The target is an AraC family transcriptional regulator from Cellulosilyticum.

Target sequence: MREIFVSDDYFFNLEVSLIMETRDKEKLLQLVKQKHSWEIQDNLSASTKRNDLLIWNVLYTREIIKNGVSKQYLHPVYNKYYKSIQLLSSLAELQDIECKMIHSYFDILTHSLEAAGHTMVNKMISYLYLHIEDKIVLSDMAAAVNLSIGYMCQCFKEALGMSIMNYNKKIKIERAQILLTGTDYSILEIATLLGFCDQSNFCKAFKQITGMSPSKYRSLDIK

Starting minibinder: MLTEEEKQLLNVLVRAAKYIKLEDGVSVDEAMADFMDIPGDYITPALYKELYKEIEELFDEIDKQ

A model of the two together, with the target as the first chain:
Amino acid sequence: MREIFVSDDYFFNLEVSLIMETRDKEKLLQLVKQKHSWEIQDNLSASTKRNDLLIWNVLYTREIIKNGVSKQYLHPVYNKYYKSIQLLSSLAELQDIECKMIHSYFDILTHSLEAAGHTMVNKMISYLYLHIEDKIVLSDMAAAVNLSIGYMCQCFKEALGMSIMNYNKKIKIERAQILLTGTDYSILEIATLLGFCDQSNFCKAFKQITGMSPSKYRSLDIK
Amino acid sequence: MLTEEEKQLLNVLVRAAKYIKLEDGVSVDEAMADFMDIPGDYITPALYKELYKEIEELFDEIDKQ
Repeated sequence: MREIFVSDDYFFNLEVSLIMETRDKEKLLQLVKQKHSWEIQDNLSASTKRNDLLIWNVLYTREIIKNGVSKQYLHPVYNKYYKSIQLLSSLAELQDIECKMIHSYFDILTHSLEAAGHTMVNKMISYLYLHIEDKIVLSDMAAAVNLSIGYMCQCFKEALGMSIMNYNKKIKIERAQILLTGTDYSILEIATLLGFCDQSNFCKAFKQITGMSPSKYRSLDIK
Repeated sequence: MLTEEEKQLLNVLVRAAKYIKLEDGVSVDEAMADFMDIPGDYITPALYKELYKEIEELFDEIDKQ
């Protein structure tokens, strides 16, 4: 179906419905990788790809708001990707940010649904996914969700069984696993993208959570 | 009248509205409300007016099919 990769019109009509109904991030990433191959084969312009991603940014955010996530917490994520998409100039760069968008929005959607019974904790989880590329400052987070630091930490641990900082480390490492298998980013680039202070600290956290080094994890990937 | 950035965003939102209409069957007003919630920082009064007109025409064409 060659029409489906010249613009995303076919993808919007078929694959978006599938993605939203199944909430299957791995299936979405497989479809997007196939779409990327077709875009390269058909010499899709960066201008057309940019416009497609701007549309996706709207549709993903709308879906997540419909599922009860506050627009206050999503609006900065939308603005971040809007600004980033406008600055990128090559098809390859735009394909890379598409994968980052999918990870960000799907992680927010799936974890917000898992925490639906805890509105306050849902705001905390959404904040962590919004700032997944940053080093978390607890005072900033507490201000954003209108809680004291102590109460926020207590509520989070009671609801999720682990501290905010350990949960944040966990979600960053889960994102790192996807970046390792789905991109050509260096280990240093992934560490930097996820807000680790250096590669050594990233590798320690990765081994602690997954049991192996990032390099070994990538070498076992099925492409 | 519209800047180049506004023309780009117009095209983006009209195409997003097509998807929303086909999947969810929303009204023009509902689609506009959704867009003002998300990308509203970038929607000027001039863009809003043109967007409403374009979405209204699009939804009329879809309803005739």

Every structure and binding effect here is a model prediction, and none is an experimental finding.

We begin with two binder mutations, A16F and D34E. A16, in helix 1, rests against target L59, while D34, in helix 2, forms a salt bridge with target R62. Computed binding drops steeply, and the model cannot place the binder reliably. A phenyl ring may not fit where a methyl did, though the pair cannot be separated. We keep the starting sequence as the working design.

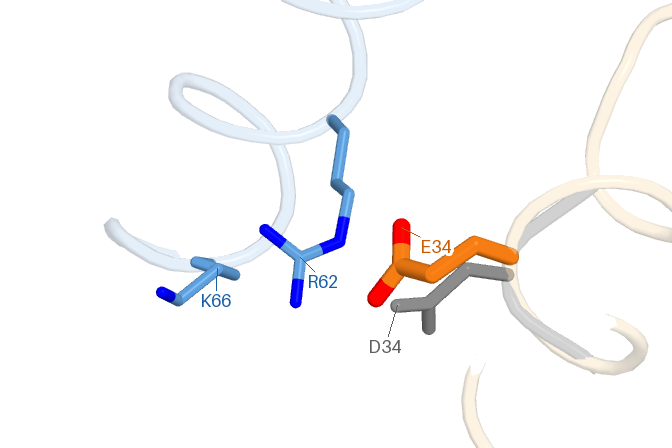
D34E overlaid on the earlier pose near target R62 and K66, with the old side chain gray, the new one orange and target residues blue. Dashes in these pictures mark polar contacts in a single prediction; only those that persist from model to model count as bonds in the text.

Round 2 combines A16Y with Y19V, replacing a helix 1 tyrosine that lies against target F12 and L59. The result is a large predicted loss, with no dependable pose. Crowding at binder position 16, lost aromatic contact at 19, or both could be responsible.

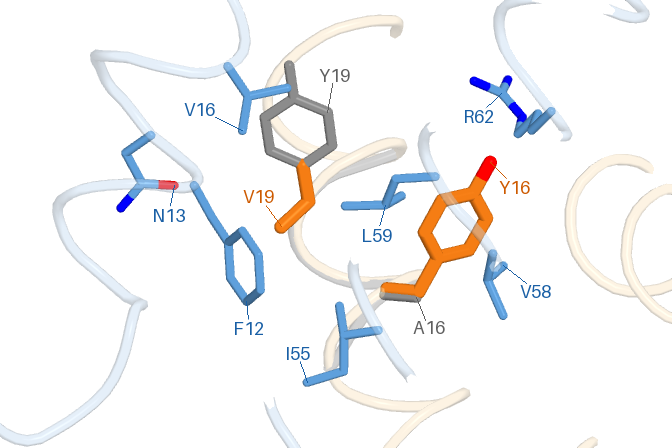
A16Y and Y19V overlaid on the earlier pose, with target residues including F12, V58 and L59.

Next comes Q8Y. In helix 1, Q8 hydrogen bonds to target N51 and Q86 and touches L54. This mutation is predicted to be strongly deleterious. Tyrosine keeps the L54 contact but neither hydrogen bond, and binder E5 loses its bond to target Y82. The site seems to need glutamine's amide, which both donates and accepts hydrogen bonds.

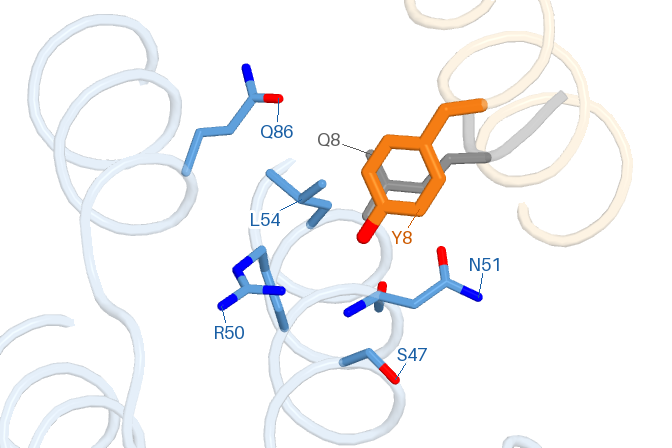
Q8Y among target residues including N51, L54 and Q86.

Round 4 tries P39A, at a helix 2 proline that sits against target Y78. Computed binding goes up, and P39A enters the working design. Alanine still meets Y78, binder I38 gains contact with target V58, and the hydrogen bond to target N79 passes from binder Y42 to D41. Removing proline's rigid ring may let the helix settle more comfortably.

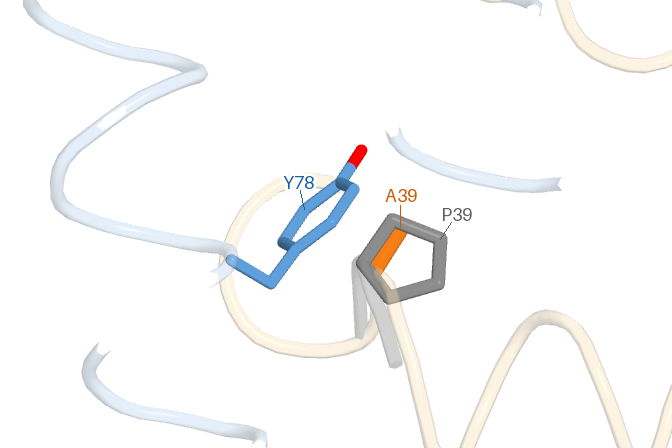
P39A beside target Y78, with the old binder overlaid on the new pose.

Now take Y42F, where the binder's tyrosine lies along target Y78, N79 and Y82. The predicted effect is neutral, so tyrosine stays. Phenylalanine holds those contacts and adds target K83, while binder D41 loses a hydrogen bond to target H75. The hydroxyl appears dispensable.

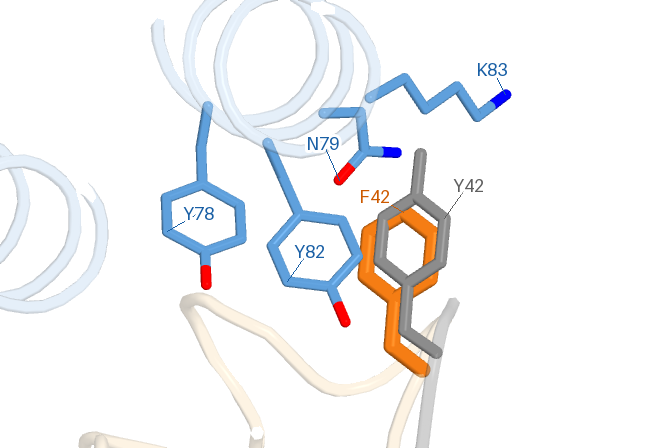
Y42F with target Y78, N79, Y82 and K83.

Round 6 pairs I20A with K49D. Binder I20 nestles against target L59 and R62, whereas K49, in helix 3, has no lasting contact with the target. Computed binding falls sharply, and no convincing pose emerges. Lost hydrophobic packing at 20 is the plainer explanation, although the charge reversal could disturb the binder itself.

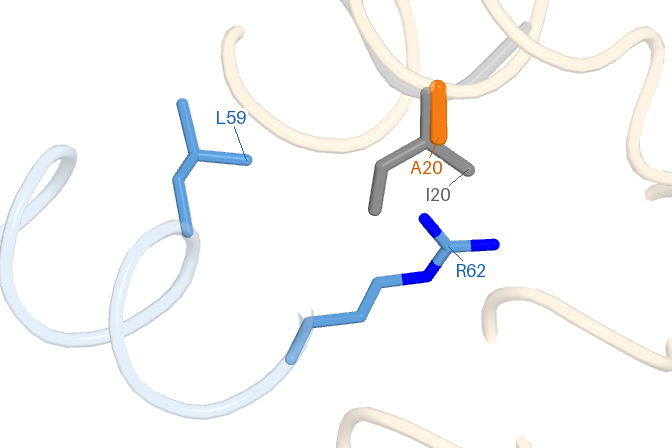
I20A overlaid on the earlier pose, beside target L59 and R62.

In round 7 we have L9Y and I38L. Binder L9 only grazes target Y82, while I38 fits among target V58, T61, R62 and Y78. The predicted effect is strongly negative. The new tyrosine meets Y82 and hydrogen bonds to Y78, but leucine trades V58 and Y78 for I65, and binder L13 also leaves V58. Either mutation may have upset the hydrophobic fit.

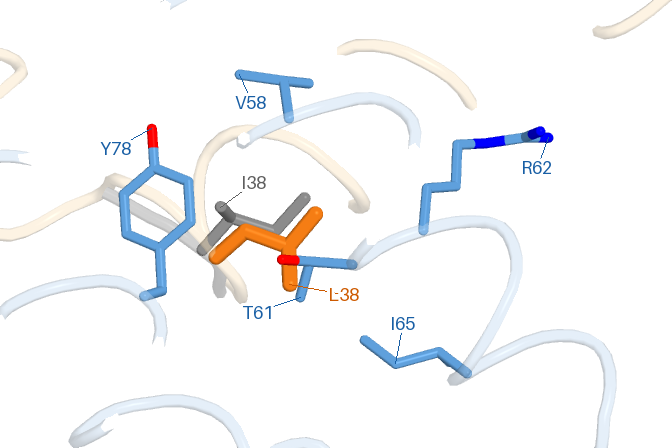
I38L among target V58, T61, R62, I65 and Y78.

Round 8 brings I20Y, at the contact with target L59 and R62, and D37W, at a helix 2 salt bridge to target K71. We see a large predicted loss. The binder shifts: its tryptophan reaches target Q72, I125 and L160, but the salt bridge is gone, and binder positions 16 and 20 both leave L59. The larger rings plausibly push it off its original seat.

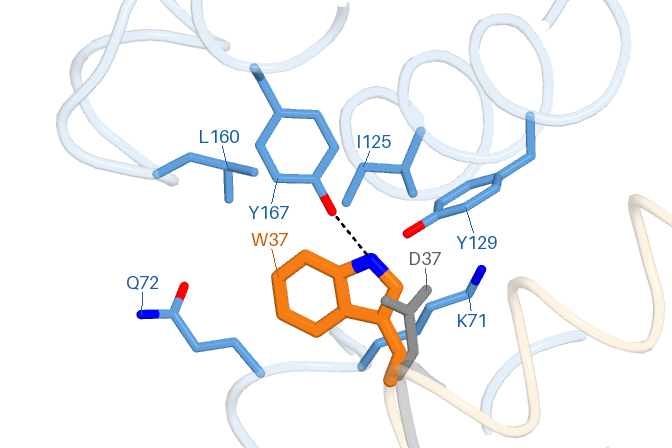
D37W with target residues including K71, Q72, I125 and L160, the old binder overlaid on the new pose.

M36Q changes a helix 2 residue with no consistent target contact. Computed binding holds level, and we retain methionine. Glutamine makes no regular contact either, which probably explains the indifference.

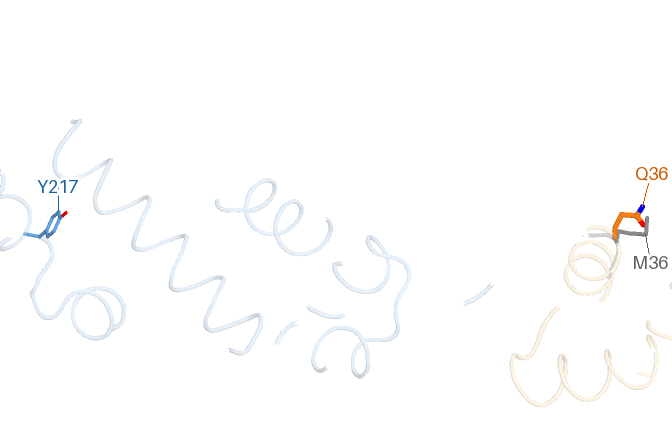
M36Q shown with target Y217.

Round 10 returns to the binder tyrosine against target Y78, N79 and Y82, with Y42W. This is predicted to be neutral and is not adopted. Tryptophan gives up Y78, adds K83 and hydrogen bonds to N79, while binder D41 loses target H75. This surface apparently accommodates several aromatic shapes.

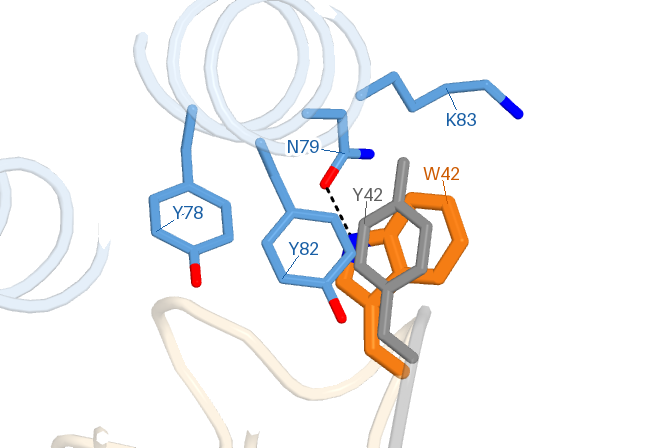
Y42W with target Y78, N79, Y82 and K83.

Round 11 joins R15V and D37Y. Binder R15 forms a salt bridge with target D52 and leans on I55, and D37 pairs with target K71. There is essentially no predicted change, so the working design stands. Both salt bridges vanish, but valine keeps I55, and tyrosine lies against target I65 and K71. Either the bridges contribute little or the new packing compensates.

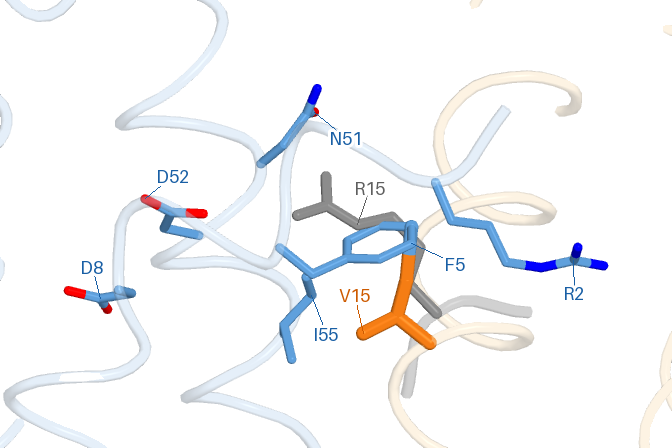
R15V with target residues including N51, D52 and I55.

In round 12 the mutations are E23K in helix 1 and A31V in helix 2, where neither original residue regularly touches the target. The outcome is a predicted gain, and both join the working design. Binder K23 forms a salt bridge with target E63, despite the like charge of target K66 nearby. Swapping a negative charge for a positive one near E63 could explain the gain. V31 makes no steady target contact but might firm up the binder's fold, so the credit remains unassigned.

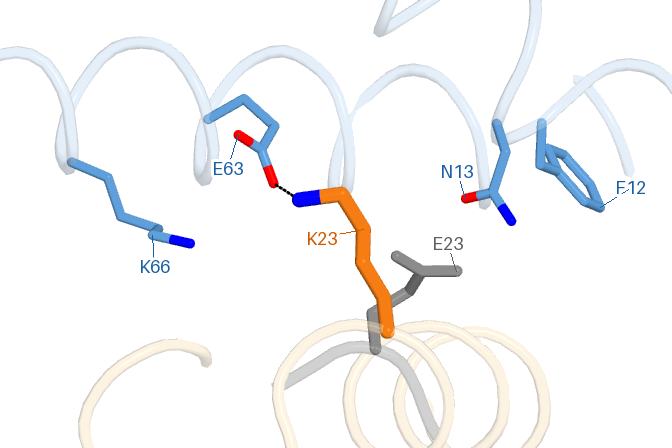
E23K with target F12, N13, E63 and K66.

Round 13 combines A16Y and Y42F. Binder A16 now just brushes target I55, V58 and L59, while Y42 contacts target Y78, N79 and Y82 and again hydrogen bonds to N79. Computed binding goes far down, leaving no trustworthy pose. Because Y42F alone was neutral earlier, suspicion falls on the bulk at 16.

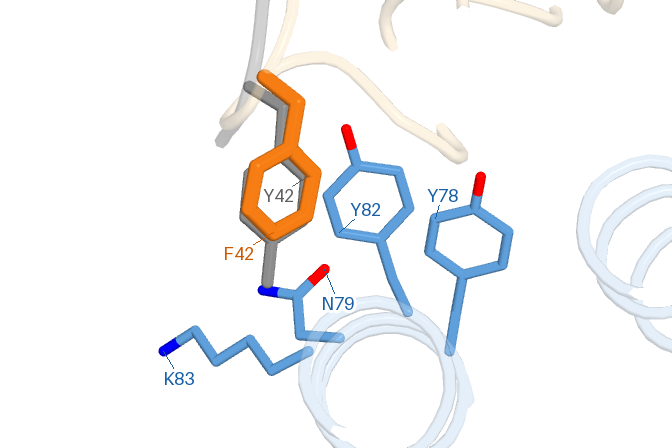
Y42F shown with target Y78, N79, Y82 and K83.

Round 14 changes that same alanine, A16R, along with V26A, at a binder loop residue that skims target R62. The pair is predicted to be highly deleterious, and the binder finds no reliable placement. Every larger residue tried at 16 has accompanied this result. That suggests a tight hydrophobic space, though the position was never changed alone.

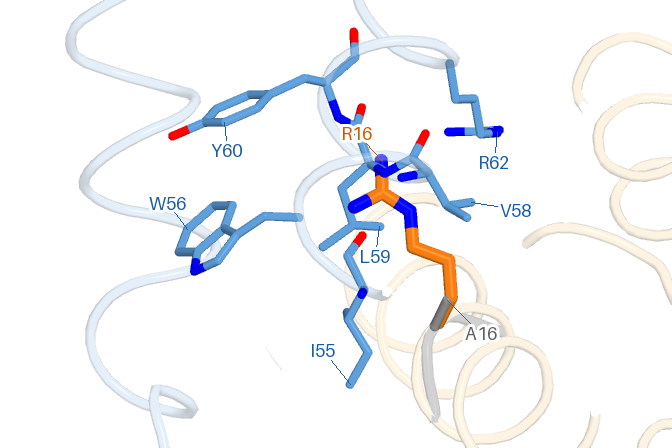
A16R overlaid on the earlier pose, with target residues including I55, V58 and L59.

Next are D34E, at the salt bridge to target R62, and A39V, against target Y78. The predicted effect is negative. Both new residues keep their partners, but binder Y42 loses target Y78 and binder D41 loses its bond to target N79. The longer acid or the branched valine may nudge helix 2 out of position.

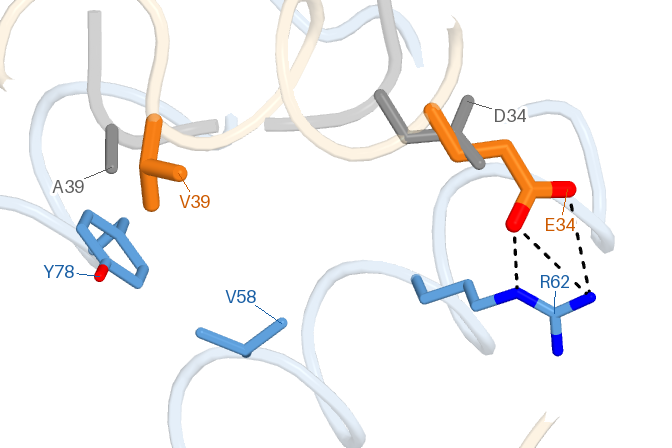
D34E and A39V with target V58, R62 and Y78.

Round 16 tests D37N, removing the charge that pairs with target K71. Computed binding is about the same, and aspartate remains. Asparagine hydrogen bonds to K71 instead, suggesting that this contact does not require a charge.

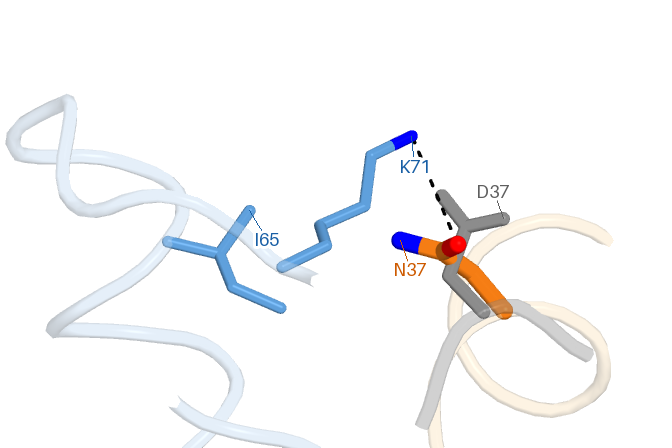
D37N beside target I65 and K71.

With L9M we revisit the binder leucine at the edge of target Y82. The predicted effect is negligible, so leucine stays. Flexible methionine makes fuller contact with Y82, but that evidently adds little.

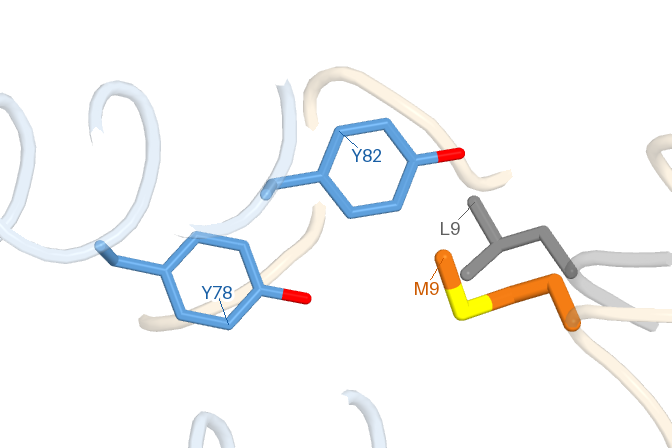
L9M with target Y78 and Y82.

Round 18 makes V12T and F35Y. Binder V12 sits against target N51, L54 and I55, and F35 against target V58. A large predicted loss follows. Threonine keeps L54 and I55 but loses N51, and tyrosine keeps V58 while binder I38 slips off it. Each mutation puts a hydroxyl near a hydrophobic surface, where shedding water is probably costly.

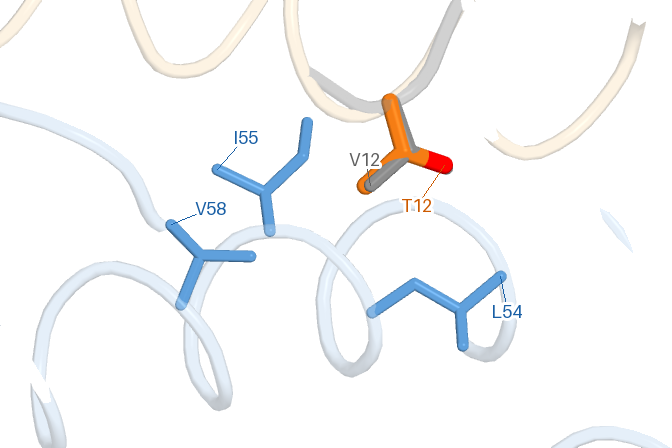
V12T with target L54, I55 and V58, the old binder overlaid on the new pose.

The best design is therefore the one from round 12, carrying P39A, E23K and A31V. Its computed binding is far above that of the start, and its interface is predicted with confidence.

Final minibinder: MLTEEEKQLLNVLVRAAKYIKLKDGVSVDEVMADFMDIAGDYITPALYKELYKEIEELFDEIDKQ

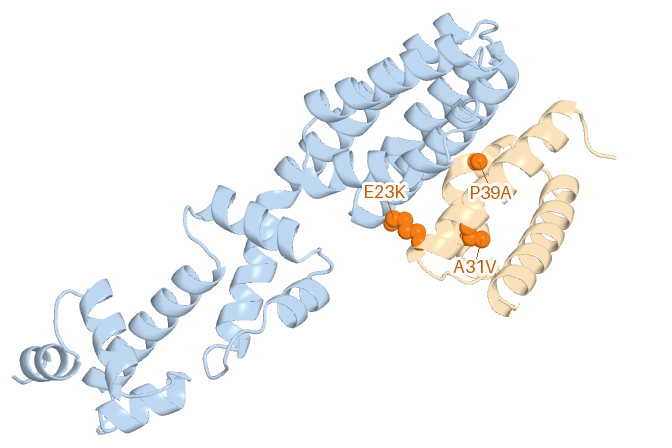
The final complex, with the target pale blue, the binder pale orange and the mutated side chains as orange spheres.

So what does this target want? The predictions favor a snug hydrophobic face over target L54, I55, V58, L59 and Y78, supplied by binder V12, L13, I20, F35 and I38. They favor alanine at binder positions 16 and 39, and an aromatic ring at 42, where tyrosine, phenylalanine and tryptophan perform alike.

Among polar contacts, they favor binder Q8 for its hydrogen bonds to target N51 and Q86, and probably K23 opposite target E63. Binder D24 and D34 provide acidic partners for target R62, although neither was tested alone. The charge at binder 37 looks optional, and that at 15 may be too.

What the predictions discourage is losing the amide at binder position 8 and, judging from paired mutations, adding bulk at 16, resizing I20, reshaping I38 or bringing hydroxyls into the hydrophobic face.